Side-chain replacements in a minibinder against a flavodoxin-like domain

We start with a 66-residue minibinder, two helices that lie against the helices and loops of our target, a flavodoxin-like domain-containing protein. Nothing here is measured in a lab: both the structures and the effects of replacements are computed.

Here is the target: MKALVVYSSRTGNTRKIAEAIAAVLPGCELYPVESAPAPEGYDLVAVGYWVDKGMPDAQAKAYLETVRDAKVALFGTLGAWPDSDHARDCIAQGEALVNAPERRNKVLGTYLCQGKVDPKIVAMMQKMASDVHPMTPERKARLEEAAKHPDEADCLRAQEAFKGFAEQVA

And here is the starting design: SPEEEDDKELESFEAKSKSLQAQYKEVLKKLEESGENREKLEARLAELAEQLNTTFDKFWAYFGGQ

The two are predicted to dock like this:
């Protein structure tokens, strides 16, 4: 099996997951999206993104738009709760980029986990909070939990998911 | 450019939040200094509070997935 892992990462979250995935795919090629080869000629094409405005980020989206006639799996990171409606919508948006029948792709699935929110965005959230409307306990808990991710358990779950995807490529 | 668009959106959210917070403080000040129009002023505070919450939630949905 010849596997390609391509990732788009702004703050290192998605890179960490991509590296964990590559570690369990023997002989795979790993690239940042900026220098990734064309997706042709691989048995498995794994593409990782960070969630930007509910969608794969622009660089990952552009790469996904070139994927045709492939067995493709997606992975990504987001600041929201991974079992939320928002996370499910993000997965659907990502898979829709490659799922059109004329592309002739087989979409194997998607793995998403939390990732630390960019410190610039955290600082803005703090400015928008006020004595009148302090950050709610739920919002604070979500932000604090995201700051711990991606963690070792997230990497292990990504590895298990991609071992499963690789078994489908035989 | 995607980075220029993100900066514009950050500035827009910051400006809207600052404006709503200033309006909230102004109404609260009027309410504390005068007993007139109490019900109307309290209704305005509730409306501004809701707009602050909505603005924060939209910001989080827009940027918090990074």
């Amino acid at each position: 099996m010849k596997a390609l892992v391509v990732y788009s990462s702004r703050t290192g979250n998605t890179r960490k997951i991509a590296e964990a995935i590559a570690a369990v795919l023997p002989g795979c090629e790993l690239y940042p999206v900026e220098s990734a080869p064309a997706p042709e000629g691989y048995d498995l094409v794994a593409v990782g993104y960070w969630v930007d405005k509910g969608m794969p980020d622009a660089q990952a989206k552009a790469y996904l738009e070139t994927v045709r006639d492939a067995k493709v799996a997606l992975f990504g990171t987001l600041g929201a709760w991974p079992d939320s409606d928002h996370a499910r919508d993000c997965i659907a948006q990502g898979e829709a980029l490659v799922n059109a029948p004329e592309r002739r792709n087989k979409v194997l699935g998607t793995y998403l986990c939390q990732g630390k929110v960019d410190p610039k965005i955290v600082a803005m959230m703090q400015k928008m909070a006020s004595d009148v409307h302090p950050m709610t306990p739920e919002r604070k808990a979500r932000l604090e939990e995201a700051a711990k991710h991606p963690d070792e358990a997230d990497c292990l779950r990504a590895q298990e998911a991609f071992k499963g995807f690789a078994e489908q490529v035989a | 450019s995607p980075e220029e668009e993100d900066d514009k959106e950050l500035e827009s959210f910051e400006a809207k939040s600052k404006s709503l917070q200033a309006q909230y403080k102004e109404v609260l000040k009027k309410l504390e200094e005068s007993g007139e129009n109490r019900e109307k002023l309290e209704a305005r505070l509730a409306e501004l509070a809701e707009q602050l919450n909505t603005t924060f939630d939209k910001f989080w949905a827009y940027f918090g997935g990074q």

The binder's first helix runs along target I121, M124, M128 and V132. Its second presents F56, F59, W60 and F63 to the methionine-rich surface around target M125. Salt bridges link binder D6 to target R10 and K53, E14 to target K127, and D57 to target R139. Each design modifies the best design so far and is compared with it.

1. A49Y is predicted to be harmless, but no help. On the second helix, alanine has no steady contact, while tyrosine reaches target V132 and H133. Added contact need not mean added affinity, and we keep the starting design.

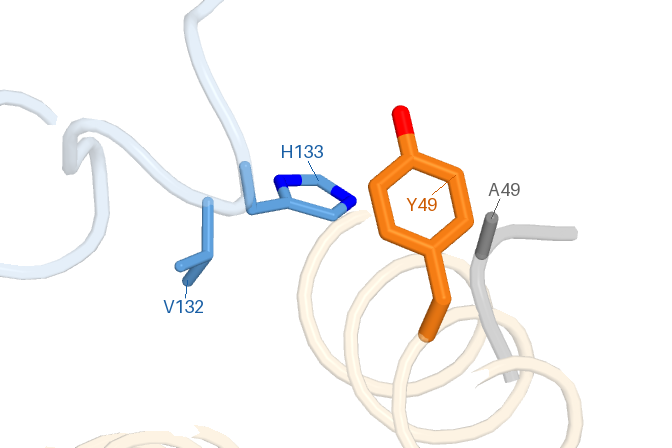
A49Y beside target V132 and H133, with the old side chain gray, the new one orange and target residues blue. Only one of the repeated predictions is pictured each time, with dashes for its possible hydrogen bonds; the text counts only contacts that most of the models share.

2. L10V+S17M is predicted to weaken binding greatly. These first-helix positions originally rest against target I121 and M128, respectively. Valine may be too short or methionine too bulky, but the binder cannot be placed reliably enough to tell.

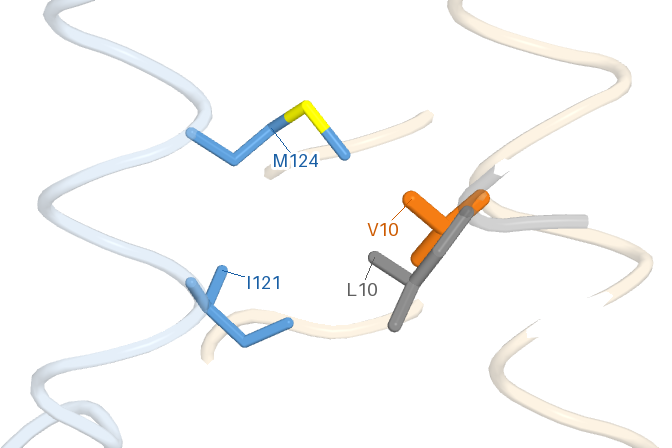
L10V with target I121 and M124.

3. F59H+G65I scores below the start. F59 lies against target I121, M124, M125 and M128, while G65, in the binder's tail, grazes target V51, L78 and G79. The new arrangement is uncertain. Polar histidine plausibly suits that greasy patch less well, though isoleucine could also restrict the tail.

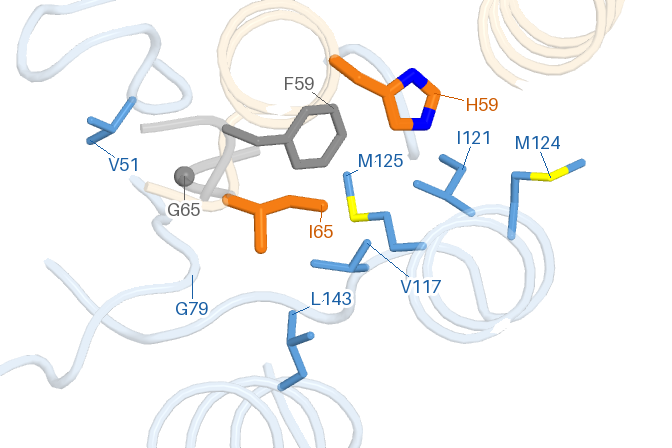
F59H+G65I with target V51, G79, I121, M124 and M125.

4. N53K is predicted to strengthen binding greatly. On the second helix, asparagine only brushes target H133 and R139; lysine settles against H133, probably thanks to its longer chain. Binder P2 also gains contact with target A58. We carry N53K forward.

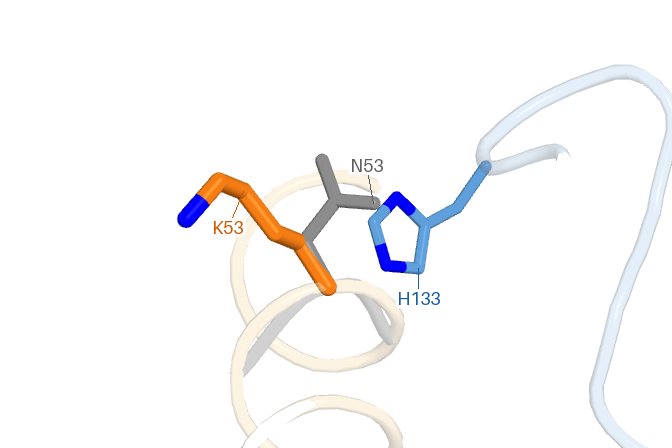
N53K beside target H133, with the old binder laid onto the new pose.

5. F56Y is expected to reduce affinity. The ring keeps target M125 and M128 but trades M135 and R139 for A129 and H133, and the binder's P2 contact disappears. The added hydroxyl may be hard to accommodate in this largely nonpolar pocket.

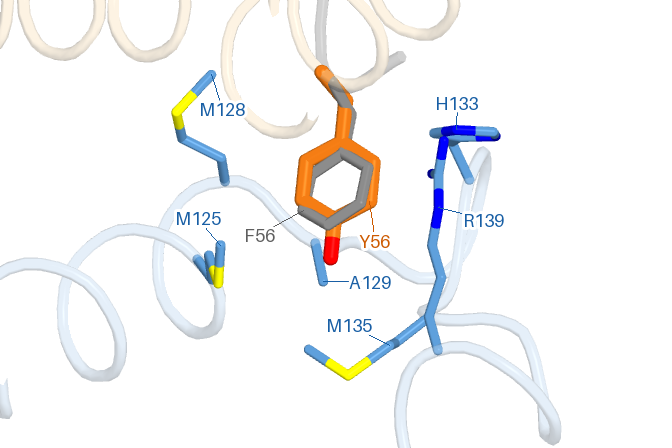
F56Y among target M125, M128, A129, H133, M135 and R139.

6. A49L+W60Q scores far below the best design so far. Leucine makes firmer contact with target V132 than alanine does. But where tryptophan spans target M125, R139, R142 and L143, glutamine hardly reaches R139, and binder K53 and F56 lose contacts too. Losing the broad ring is the likelier cause.

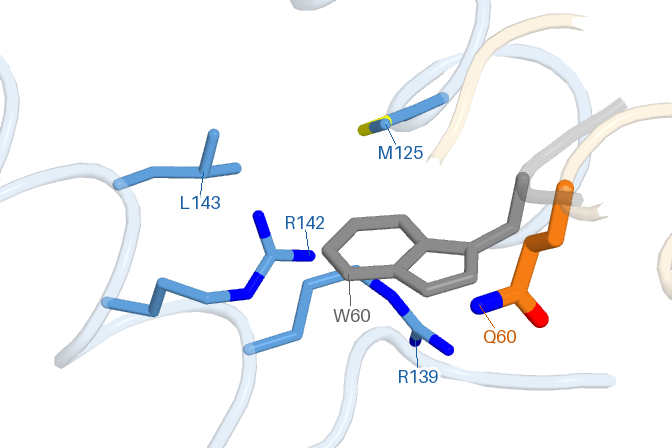
W60Q with target M125, R139, R142 and L143.

7. F63M, near the end of the second helix, is predicted to be harmful. Both side chains sit against target I121, so the contacts don't explain it. A rigid ring may simply fit better than a flexible chain.

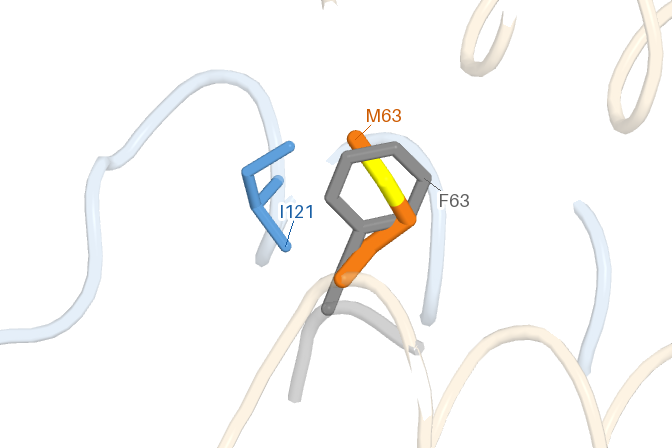
F63M beside target I121.

8. With F63M+G64P, we expect a large drop in affinity. Methionine extends beyond target I121 to V117, M125 and L143, and proline meets target W50 and I121, where glycine only skims M125. However, the binder shifts, and its D6 loses the salt bridge to target K53. Proline may distort the helix end.

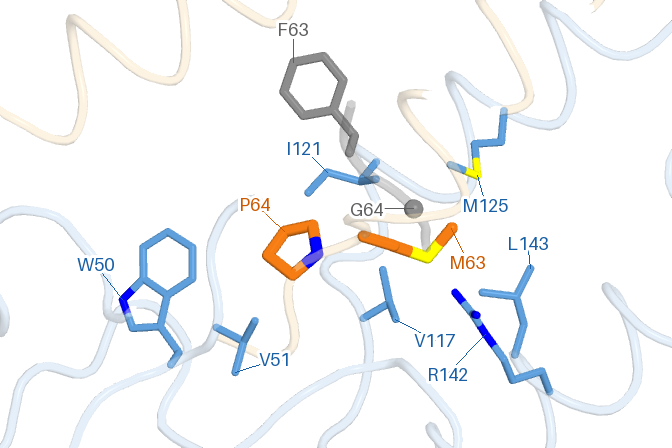
F63M+G64P with target W50, V117, I121, M125 and L143.

9. E14V+Y62L is predicted to be helpful. On the first helix, valine gives up glutamate's salt bridge to target K127, keeps M124 and adds M128. Leucine, like tyrosine, lies against target K53, which now also meets binder E9 and F63. A nonpolar side chain may suit the methionines, though we can't separate the two replacements. Both go forward.

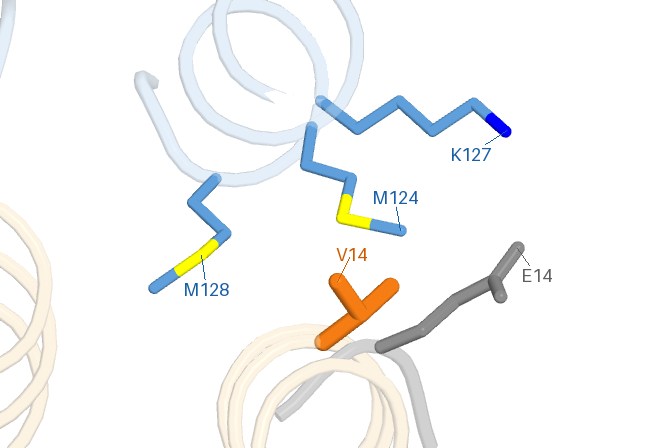
E14V with target M124, K127 and M128.

10. D7E+L10Q is expected to enhance affinity. Neither acid at position 7 has a steady partner, and glutamine touches target I121 and M124 just as leucine does. Binder E9 even loses its salt bridge to target K53. The contacts leave the gain unexplained, and we keep both replacements.

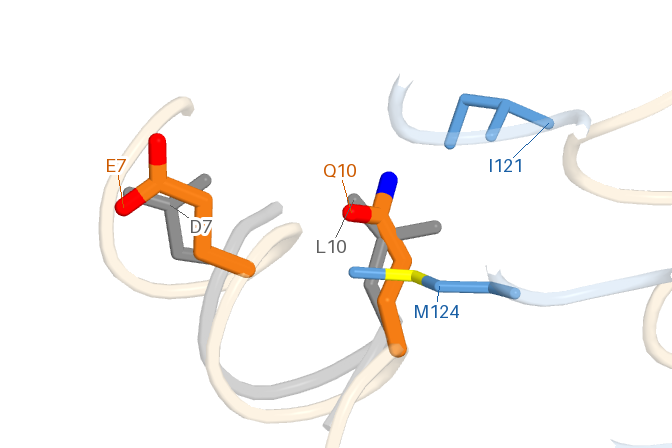
D7E+L10Q with target I121 and M124.

11. W60Q+Q66V is predicted to be very harmful. At the binder's tip, valine exchanges a backbone hydrogen bond with target G79 for bonds to N13 and T77, and nestles against target T77 to G79 and G115 to V117. Meanwhile, glutamine 60 keeps only M125 of tryptophan's target partners. The new tail contacts apparently cannot make up for the missing ring.

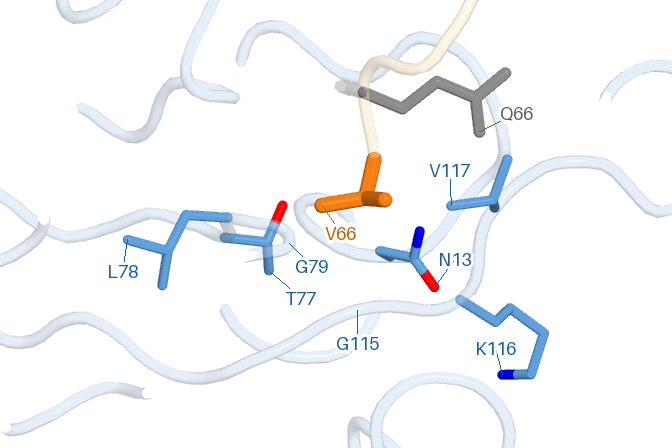
Q66V with target N13, T77 to G79 and G115 to V117, the old binder laid onto the new pose.

12. Q10D+L62E sharply weakens predicted binding. The shorter aspartate keeps target M124 but loses I121. Glutamate, like leucine by now, only grazes target K53 and forms no salt bridge. Either acid may pay a price for shedding water without gaining a charged partner.

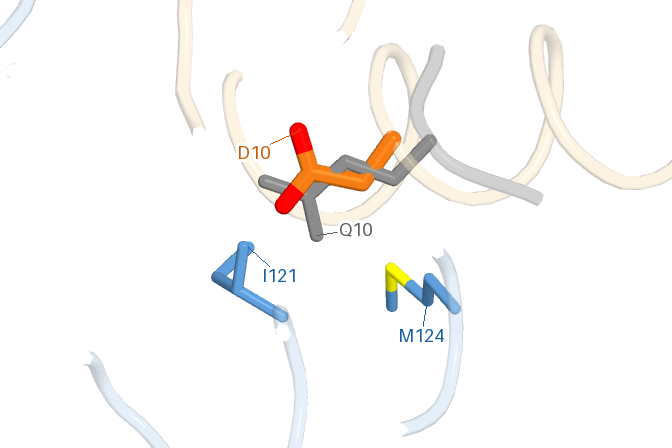
Q10D with target I121 and M124.

13. F13Y scores about level with the best design so far. This first-helix ring goes from skimming target M128 to resting on it. The hydroxyl seems tolerated here, but we stay with phenylalanine.

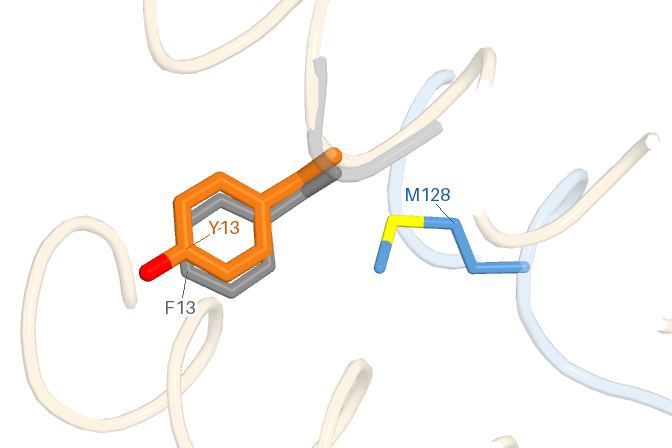
F13Y beside target M128.

14. S17F+L62Q is expected to reduce affinity substantially. Position 17 still meets target M128, and 62 still brushes target K53. Elsewhere, binder Q21 loses its hydrogen bond to the backbone of target K127, and binder L52 leaves target V132. A ring in place of small serine may wedge the surfaces apart, although L62Q could contribute.

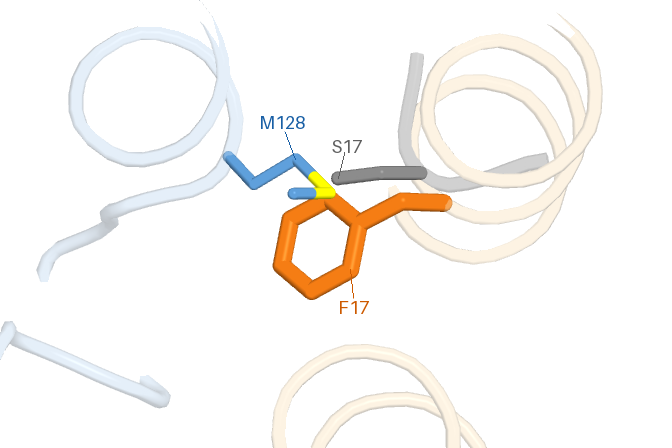
S17F beside target M128.

15. D6E+Q10K leaves predicted affinity about the same, so neither is kept. Position 6 switches its salt bridge from target K53 to R10 and escapes the like charge of target D52. Lysine retains glutamine's contacts with target I121 and M124 but approaches the target's positive R10. These effects may cancel.

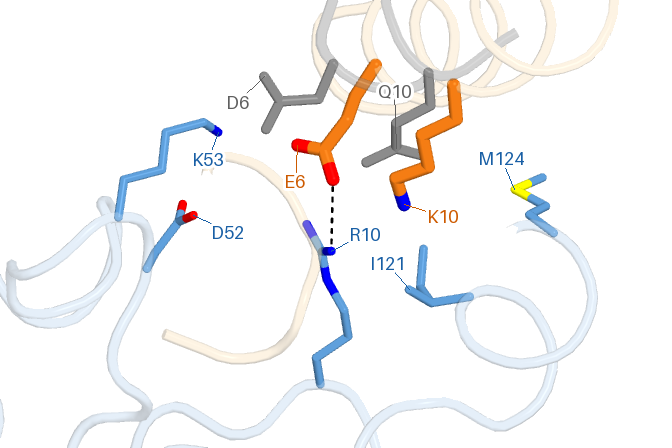
D6E+Q10K with target R10, D52, K53, I121 and M124.

16. Y24M+F56S scores far below the best design so far. Methionine preserves tyrosine's contact with target V132. Serine, though, makes only glancing contacts where phenylalanine fills the space among target M125, M128, A129, H133, M135 and R139. That emptied pocket is the probable cause.

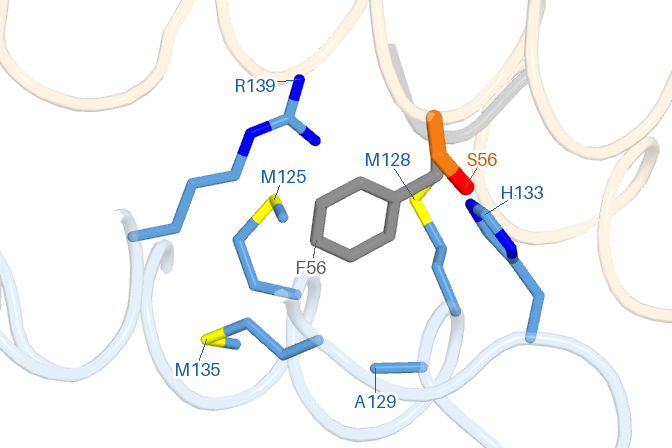
F56S among target M125, M128, A129, H133, M135 and R139.

17. K18D is predicted to be neutral. On the first helix, lysine has no steady partner, whereas aspartate forms a salt bridge with target K127. Competition from water may leave that pairing worth little, and we keep lysine.

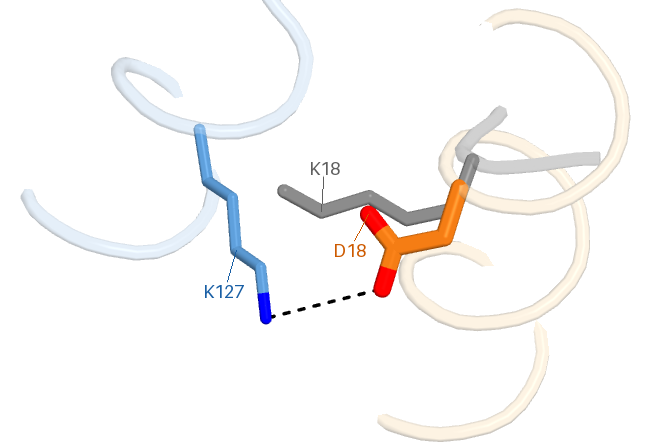
K18D beside target K127.

18. Q66R is expected to leave affinity essentially unchanged, and glutamine stays. Arginine preserves the backbone hydrogen bond to target G79, leans on target W50 and pairs with target D52. Repulsion from nearby target R10 may offset those additions.

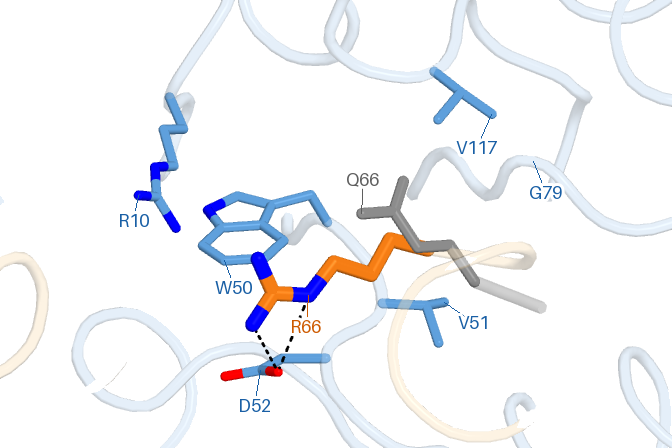
Q66R with target R10, W50, D52 and G79.

The best overall is design 10, which carries D7E+L10Q+E14V+N53K+Y62L. It scores far above the start, and its interface is predicted with confidence.

Here is its sequence: SPEEEDEKEQESFVAKSKSLQAQYKEVLKKLEESGENREKLEARLAELAEQLKTTFDKFWALFGGQ

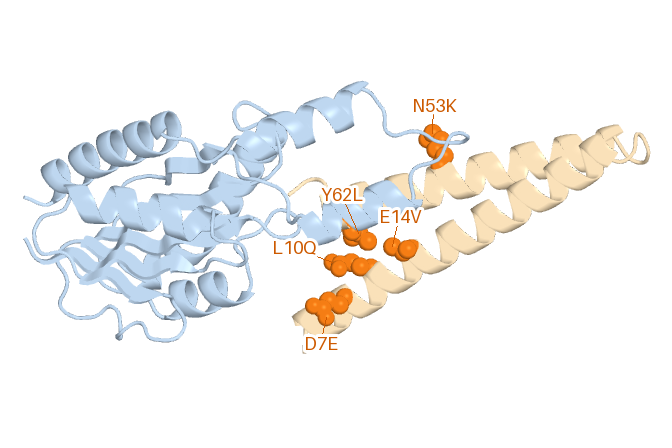
The whole final complex, with the target pale blue, the binder pale orange and side chains that differ from the start as orange spheres.

So what does this target want? The predictions favor an aromatic core on the binder's second helix: F56 in the pocket lined by target M125, M128 and M135, F59 and F63 against target I121, and W60 reaching target R139, R142 and L143. Single replacements support phenylalanine at 56 and 63, while the evidence for 59 and 60 comes from pairs. Beside that core, lysine at binder position 53, against target H133, gives the clearest predicted gain.

Around the core, the favored binder has valine at 14 against the target's methionines, a small serine at 17, leucine at 62, and a side chain at 10, such as glutamine, long enough to reach target I121. All of these preferences rest on paired replacements.

The predictions argue against shrinking the core rings or making them more polar and, more tentatively, against bulk at 17, proline at 64, aspartate at 10, and glutamate or glutamine at 62. Extra contacts or salt bridges at 18, 49 and 66 bring little predicted benefit on their own, so the fit of the hydrophobic core comes first.